Mutational analysis of a minibinder against a Pseudomonas tolaasii OmpA family protein

The starting design is a 63-residue minibinder that rests three helices against its target, an OmpA family protein from Pseudomonas tolaasii. All structures and binding outcomes here are computed predictions of the interface, with no experimental support.

Target sequence: MFKVMKTGAWFALCVLLQGCSSAAQEAERARLLSISEFNQAAHSQLQRLSDEQAAANVYVIYFASGSSAPPEESEAGLKFVAQLLIDNPSVQLTVEGHTDNAGGFQDNIVLGEARARAIRARLVELGVLVGQVQVVSYADLYPVQLGDDEAAYRLNRRAVLEFEGLRG

Starting binder sequence: MTEEERRREERRRLRKVLRYAWRKVLEKYGGDEEAAAKDGWYVARVYEAAQEDPDFDVDALPD

The predicted pose of the binder on its target:
């Protein structure tokens, strides 16, 4: 008699599978806050990109001339990205490496690859599985700003982190 | 087609060709990613050959 009534309450709770438990609600809330914090950080970085790139849920990291070392200011963003990927194993990240048009294509394709691989390496150090992150170098083939001056160059020296499955 | 749509399509097509080129470089180096990542000359040859081939169908490539 006593156990039947408690068993019935358990079945009603189990019918509301995905969000009735306190632990499940806390996990969903933490996940939603993490996504919100990431979107805010990504939005700040997207101010340097066109509006069409902003709609693609991308995060951009800018590099010094000839360097593949991730800049120190990207560390906070990369930690957020790493936690997001760890918490959401179905999300895929592609890191695109880009260069300005100084130098030859053969050198720029390698530099773009090195930039993208450096970002992936840092994410792996932060606990991300390497298979969750793909890299590709665009060299100087896809500039965000045309021109041969420093104003264009500094916008093109970049790694673009593009997320797939983030809103799924 | 809007200018935004054209730019997005250009980026997508570029990604496909460049990933194809890197797969060819990786095959050349037997799966050694570190060695493959440094051979910009071979990537350039594959990329240029694809651009010059009128029958190369980028839309048939995987994403």
């Amino acid at each position: 008699m006593f156990k039947v009534m408690k068993t019935g309450a358990w079945f009603a709770l189990c019918v509301l599978l995905q969000g009735c438990s306190s632990a499940a609600q806390e996990a969903e809330r933490a996940r939603l806050l993490s996504i919100s914090e990431f979107n805010q950080a990504a939005h700040s970085q997207l101010q340097r990109l066109s509006d069409e790139q902003a709609a693609a849920n991308v995060y951009v990291i800018y590099f010094a001339s000839g360097s593949s070392a991730p800049p120190e200011e990207s560390e906070a963003g990369l930690k957020f990205v790493a936690q997001l990927l760890i918490d959401n194993p179905s999300v895929q990240l592609t890191v695109e490496g880009h260069t300005d048009n100084a130098g030859g294509f053969q050198d720029n394709i390698v530099l773009g690859e090195a930039r993208a691989r450096a970002i992936r390496a840092r994410l792996v150090e932060l606990g991300v599985l390497v298979g969750q992150v793909q890299v590709v170098s665009y060299a100087d083939l896809y500039p965000v700003q045309l021109g041969d001056d420093e104003a264009a160059y500094r916008l093109n020296r970049r790694a673009v982190l593009e997320f797939e499955g983030l809103r799924g | 087609m809007t200018e935004e749509e054209r730019r997005r399509e250009e980026r997508r097509r570029l990604r496909k060709v460049l990933r194809y080129a890197w797969r060819k470089v990786l095959e050349k180096y037997g799966g050694d990613e570190e060695a493959a990542a440094k051979d910009g000359w071979y990537v350039a040859r594959v990329y240029e050959a694809a651009q010059e081939d009128p029958d190369f169908d980028v839309d048939a490539l995987p994403d």

On binder helix 1, Arg11 and Arg15 form salt bridges with target strand residues Glu96 and Glu162. Binder Arg7, Glu10, Leu14 and Leu18 line the target loop bearing Tyr138, Leu141 and Tyr142, while binder Arg19 and Trp22 meet target Val136 and Glu113, respectively. Helix 2 brings binder Glu33 and Ala37 to target Arg117. On helix 3, binder Trp41, Val43, Ala44 and Tyr47 cover a helical patch of the target comprising Phe105, Gln106 and Ile109. Each trial mutates the best design so far, called the parent.

In trial 1, the consequence of R11E is greatly weakened predicted binding. Binder Arg11 pairs with target Glu96 and Glu162 and lies against Tyr138 and Tyr142, whereas the variant cannot be placed reliably. A carboxylate is probably repelled by this acidic site.

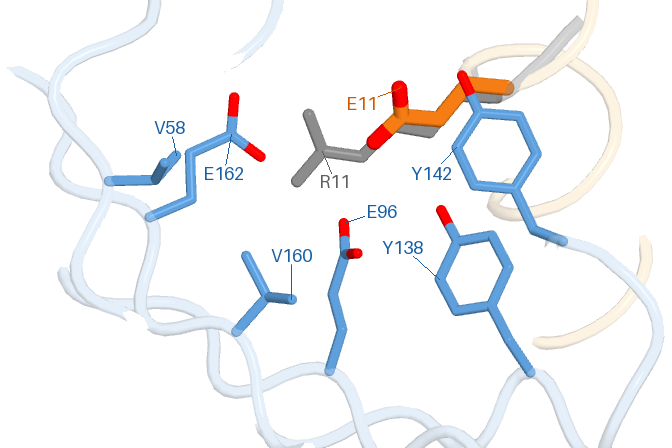
R11E overlaid on the parent's pose, with the old side chain gray, the new one orange and target residues, including Glu96, Tyr138 and Glu162, blue. Dashes in these pictures mark polar contacts in a single prediction; the text counts only contacts that most of the models share.

When trial 2 makes L18M/K38G/W41R, predicted binding goes down sharply. Binder Met18 only grazes the target where leucine sat against target Tyr138 and Leu141, although binder Arg41 still meets target Gln106. Glycine may also loosen binder helix 2, but the effects of the three mutations cannot be separated.

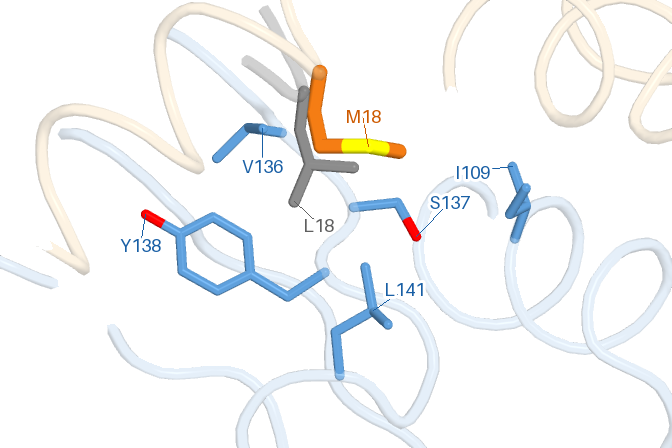
L18M with target Ile109, Val136, Ser137, Tyr138 and Leu141.

Trial 3 tests R7K/E33S: modelled binding deteriorates markedly versus the parent. Binder Lys7 keeps a backbone hydrogen bond to target Tyr142 but lacks arginine's bond to the Pro143 backbone. Binder Ser33 offers target Arg117 a hydrogen bond in place of a salt bridge. The pose shifts and both interface leucines lose some loop packing, suggesting poorer anchoring at either or both mutated sites.

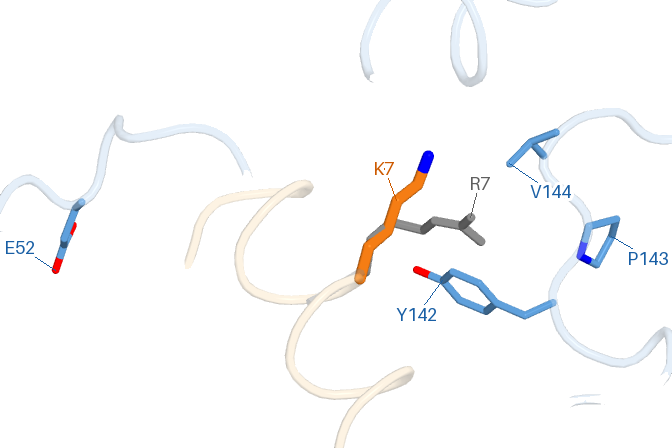
R7K with target Glu52, Tyr142, Pro143 and Val144.

Following L18T in trial 4, the binder is expected to bind far less tightly. No dependable pose emerges. Threonine is shorter, more polar and less suited to a helix than leucine, so it probably fills the space beside target Tyr138 and Leu141 poorly.

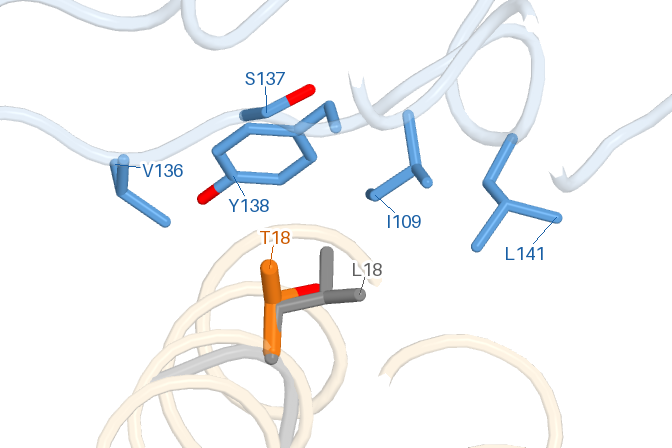
L18T overlaid on the parent's pose, with target Ile109, Tyr138 and Leu141.

In trial 5, R7S/E33R/A37Q results in much weaker predicted binding. The variant has no well-defined placement. Binder Arg33 would face the like-charged target Arg117, binder Gln37 could crowd that same residue, and binder Ser7 is probably too short to reach target Pro143. Any of these could contribute.

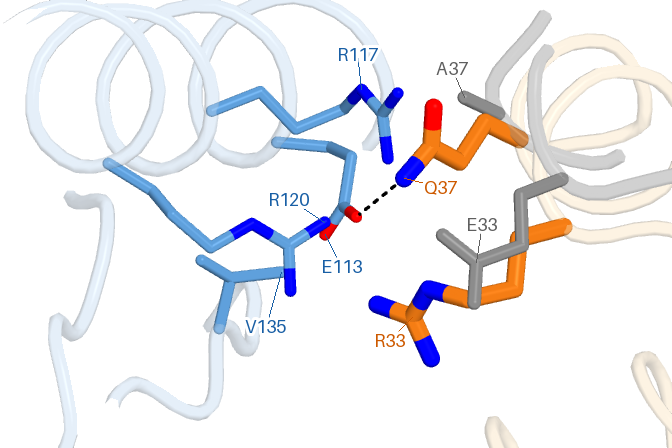
A37Q and E33R with target Glu113, Arg117, Arg120 and Val135.

When trial 6 makes W22F, predicted binding goes up, and the variant becomes the parent. Binder Phe22 lies against target Glu113 as tryptophan did, and binder Ala37 now reaches that glutamate too. The smaller ring may let the binder settle closer to the target helix.

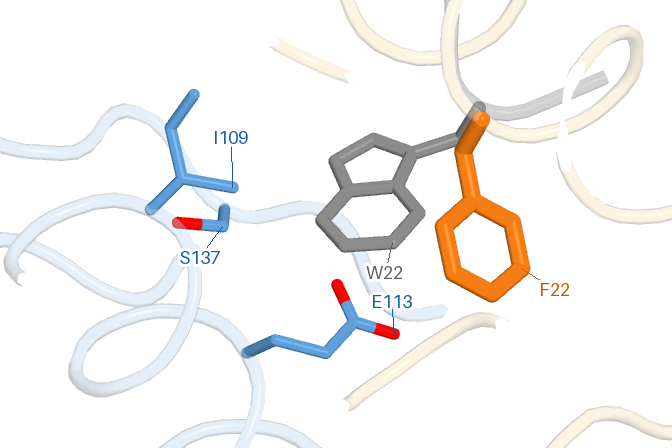
W22F with target Ile109, Glu113 and Ser137.

Trial 7 tests R11H/E33N: computed binding deteriorates severely. In the parent, binder Arg11 pairs with target Glu96 and Glu162, and binder Glu33 with target Arg117 and Arg120. The variant docks differently, with His11 near target Ser90 and Asn33 bonded to target Ser50. The original charge pairs thus appear to help locate the binder.

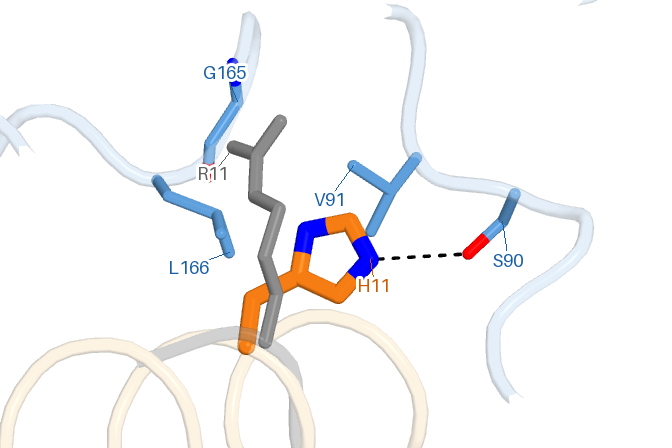
R11H with target Ser90, Val91, Gly165 and Leu166, the parent overlaid on the variant's pose.

Following E9R/L18M in trial 8, the binder is predicted to bind more tightly, and both mutations are carried forward. Binder position 9 has no lasting target contact before or after. Met18 exchanges leucine's packing for light contact with target Ile109, Val136, Ser137 and Leu141. These contacts do not explain the gain, but methionine, also present in trial 2, is evidently acceptable in this background.

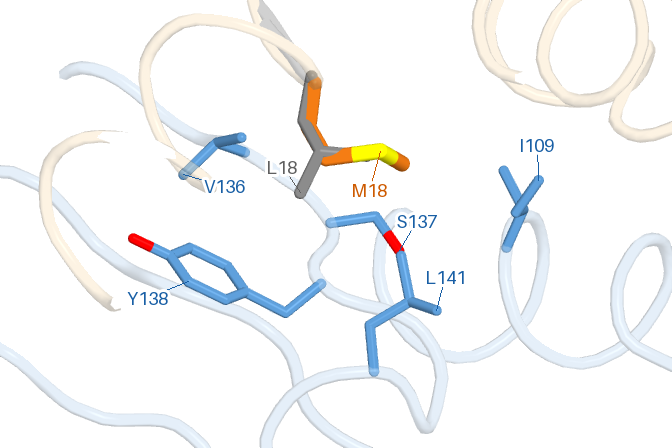
L18M among target Ile109, Val136, Ser137, Tyr138 and Leu141.

In trial 9, the consequence of M18Y/F22K/W41Y is greatly weakened modelled binding. Binder Tyr18 and Lys22 gain a hydrogen bond and a salt bridge, respectively, to target Glu113, and binder Tyr41 stays against target Gln106. However, binder Arg7, Arg11 and Leu14 lose interactions with target Tyr142, Glu162 and Leu141, respectively. The new polar contacts seem not to compensate.

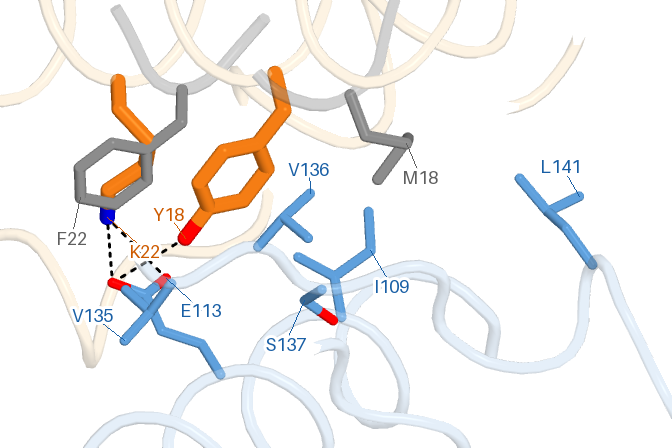
M18Y and F22K with target Ile109, Glu113, Val136 and Ser137.

When trial 10 makes E34F, predicted binding falls steeply. Either side chain only brushes target Arg117, so the contacts leave the loss unexplained. Removing a negative charge near that arginine, or exposing a hydrophobic ring, might be responsible.

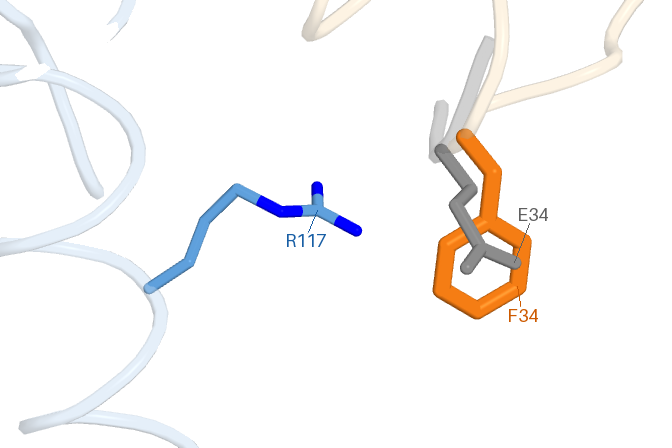
E34F with target Arg117.

Trial 11 tests R11H/M18A/F22H: predicted binding deteriorates greatly versus the parent. The complex cannot be modelled with confidence. Histidine at binder position 11 lacks arginine's reach and dependable charge, while the other mutations remove hydrophobic surface from helix 1. Their individual shares are unknown.

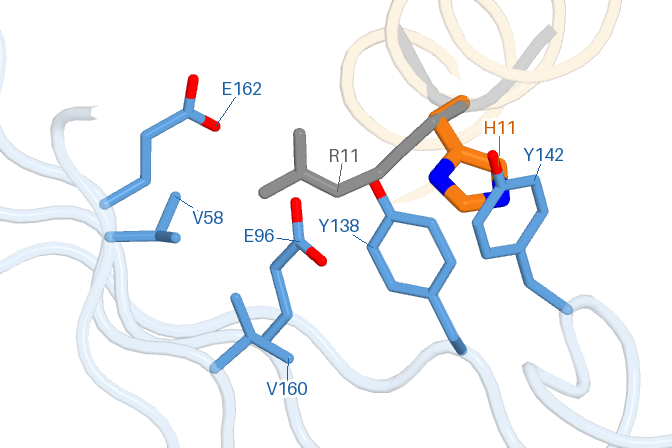
R11H overlaid on the parent's pose, with target Glu96, Tyr138, Tyr142 and Glu162.

Following E4A/Y42E/A50V in trial 12, the binder is expected to bind more tightly, and this variant becomes the parent. None of the three positions contacts the target consistently, before or after. Binder Met18 now rests against target Ile109, which suggests an indirect adjustment of the helices that cannot be assigned to any one mutation.

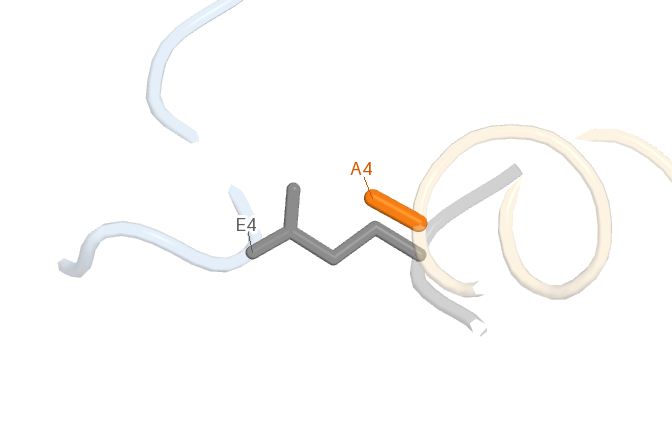
E4A, with no target residue near enough to be drawn.

In trial 13, L14M/W41T results in weaker predicted binding. Binder Met14 retains contact with target Tyr138, Leu141 and Tyr142, but binder Thr41 scarcely reaches target Gln106. Despite some new contacts farther along helix 1, binder Arg7 and Glu10 lose interactions with target Tyr142, and binder Arg11 loses its bridge to target Glu162. The helix may be less well seated.

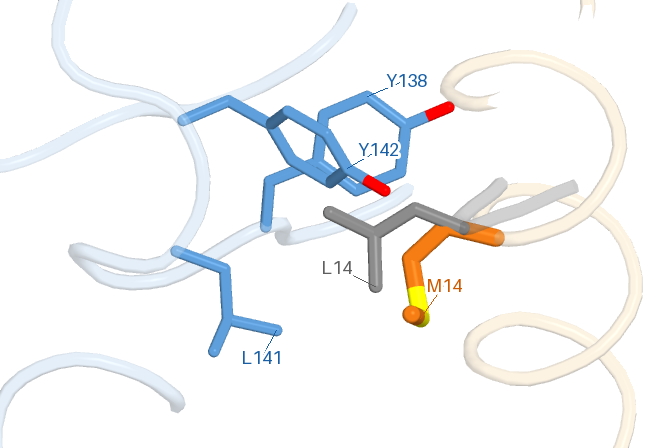
L14M with target Tyr138, Leu141 and Tyr142.

When trial 14 makes K38A/W41D/V43I, predicted binding stays about level, and the parent is kept. Binder position 38 remains marginal, Ile43 meets target Ile109 as valine did, and Asp41 only skims target Gln106. The large tryptophan ring therefore seems dispensable, at least in this combination.

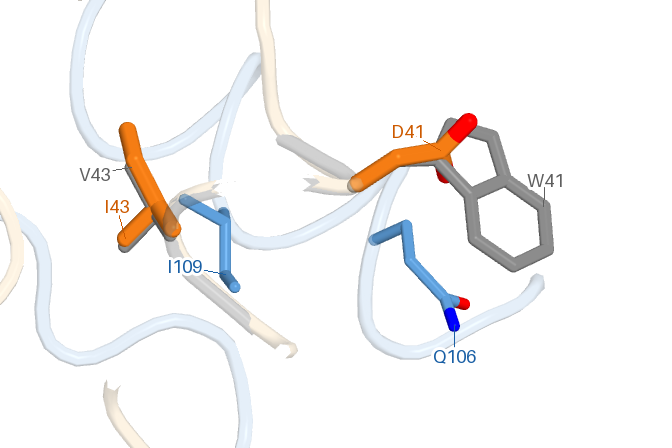
V43I and W41D with target Gln106 and Ile109.

Trial 15 tests E33D: modelled binding holds roughly steady, and the mutation is not adopted. The shorter binder Asp33 keeps the salt bridge to target Arg117 but not the one to Arg120, suggesting that pairing with Arg117 is sufficient here.

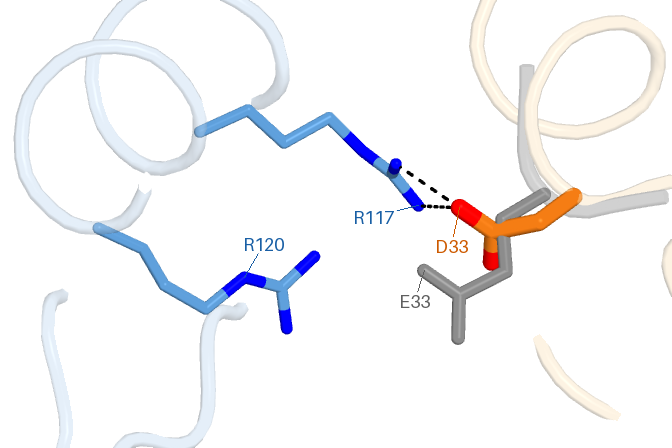
E33D with target Arg117 and Arg120.

Following G40P in trial 16, the binder is predicted to bind much less tightly. Binder Pro40 presses against target Ile109 and Val110, which glycine hardly reached. Contacts on helix 1 rearrange, with binder Arg12 losing its salt bridge to target Glu164, and binder Arg15 and Met18 their packing against target Thr94 and Ile109. Proline's bulk or rigid backbone may disturb a close approach.

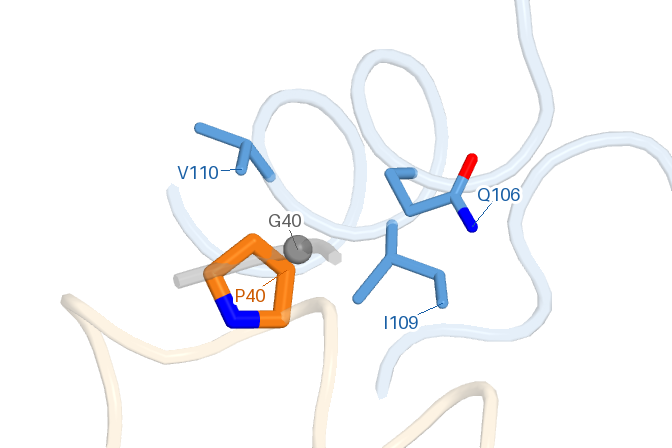
G40P with target Gln106, Ile109 and Val110.

In trial 17, the consequence of L14H/E48S is far weaker computed binding. Binder His14 hydrogen-bonds to the backbone of target Ser137 but gives up Leu141, and binder position 48 loses a faint contact with target Phe105. Binder Arg11 loses its bridge to target Glu162 and approaches the like-charged target Arg158. A polar ring probably suits the hydrophobic loop poorly, although L14H is not tested alone.

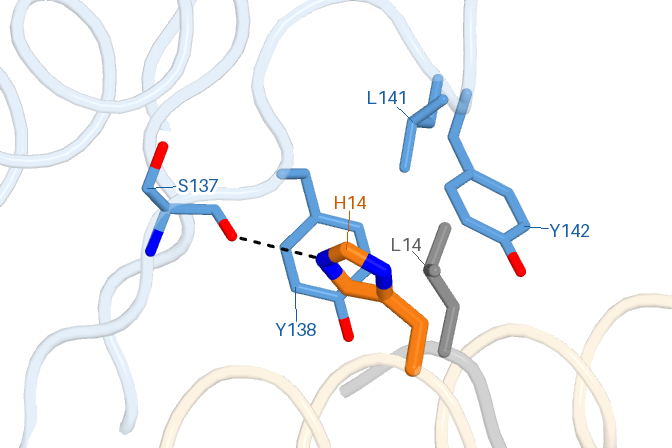
L14H with target Ser137, Tyr138, Leu141 and Tyr142.

When trial 18 makes E34D, predicted binding stays essentially unchanged, and the parent stands. Binder Asp34 turns a glancing contact with target Arg117 into a salt bridge, while binder Glu10 slips off target Tyr142. Together with trial 10, this suggests that an acid of either length suits the position.

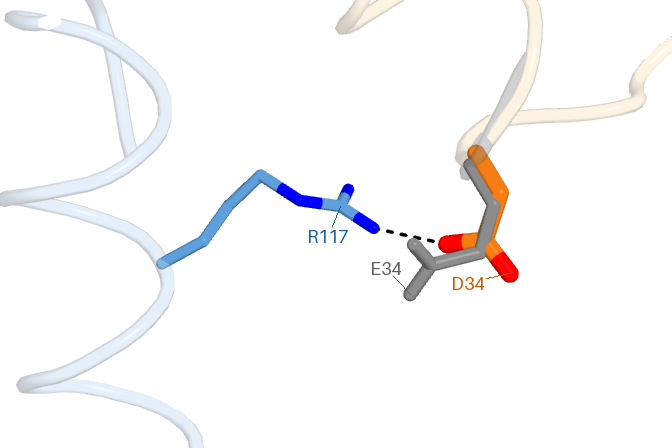
E34D with target Arg117.

Trial 19 tests R11F: predicted binding deteriorates sharply. Binder Phe11 lies against target Glu96, Tyr138 and Tyr142 but cannot form arginine's salt bridges, and neighboring binder Arg7, Glu10 and Arg12 also lose interactions. As with glutamate and histidine here, the missing positive charge is a likely cause.

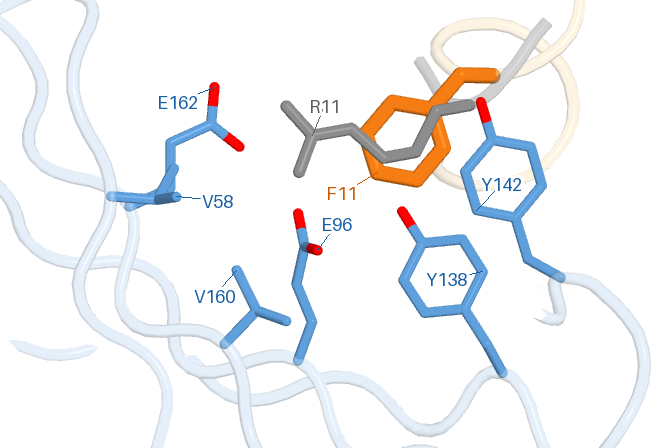
R11F with target Glu96, Tyr138, Tyr142 and Glu162.

The best design overall is that of trial 12, which carries E4A/E9R/L18M/W22F/Y42E/A50V relative to the start. Its predicted binding is far better than that of the starting design, and its interface is modelled with confidence.

Final binder sequence: MTEAERRRRERRRLRKVMRYAFRKVLEKYGGDEEAAAKDGWEVARVYEAVQEDPDFDVDALPD

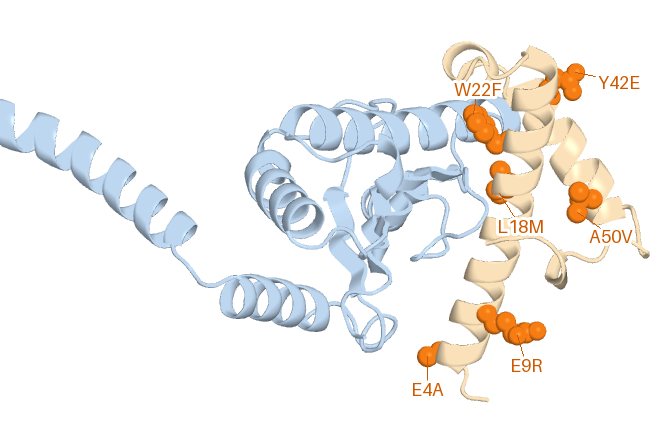
The whole final complex, with the target pale blue, the binder pale orange and side chains that differ from the start as orange spheres.

The predictions favor a binder that matches two oppositely charged patches on the target and covers the hydrophobic surface between them. Binder Arg11 and Arg15 engage target Glu96 and Glu162, flanked by binder Arg7 and Arg12 at target Glu52 and Glu164; the evidence is strongest for Arg11. Near target Arg117, acids are favored at binder positions 33 and 34, with aspartate acceptable at either.

In between, the preferred binder side chains are leucine at 14, against target Tyr138, Leu141 and Tyr142, a long nonpolar residue such as methionine or leucine at 18, and phenylalanine over tryptophan at 22. Binder Val43, Ala44 and Tyr47 cover target Phe105 and Ile109, while position 41 appears more permissive. The predictions argue against replacing binder Arg11, removing the acids facing target Arg117, placing polar residues at binder positions 14 or 18, or introducing proline at 40, though several of these lessons rest on combined mutations. Added contacts are generally not favored when they come at the expense of the salt bridges and loop packing of binder helix 1.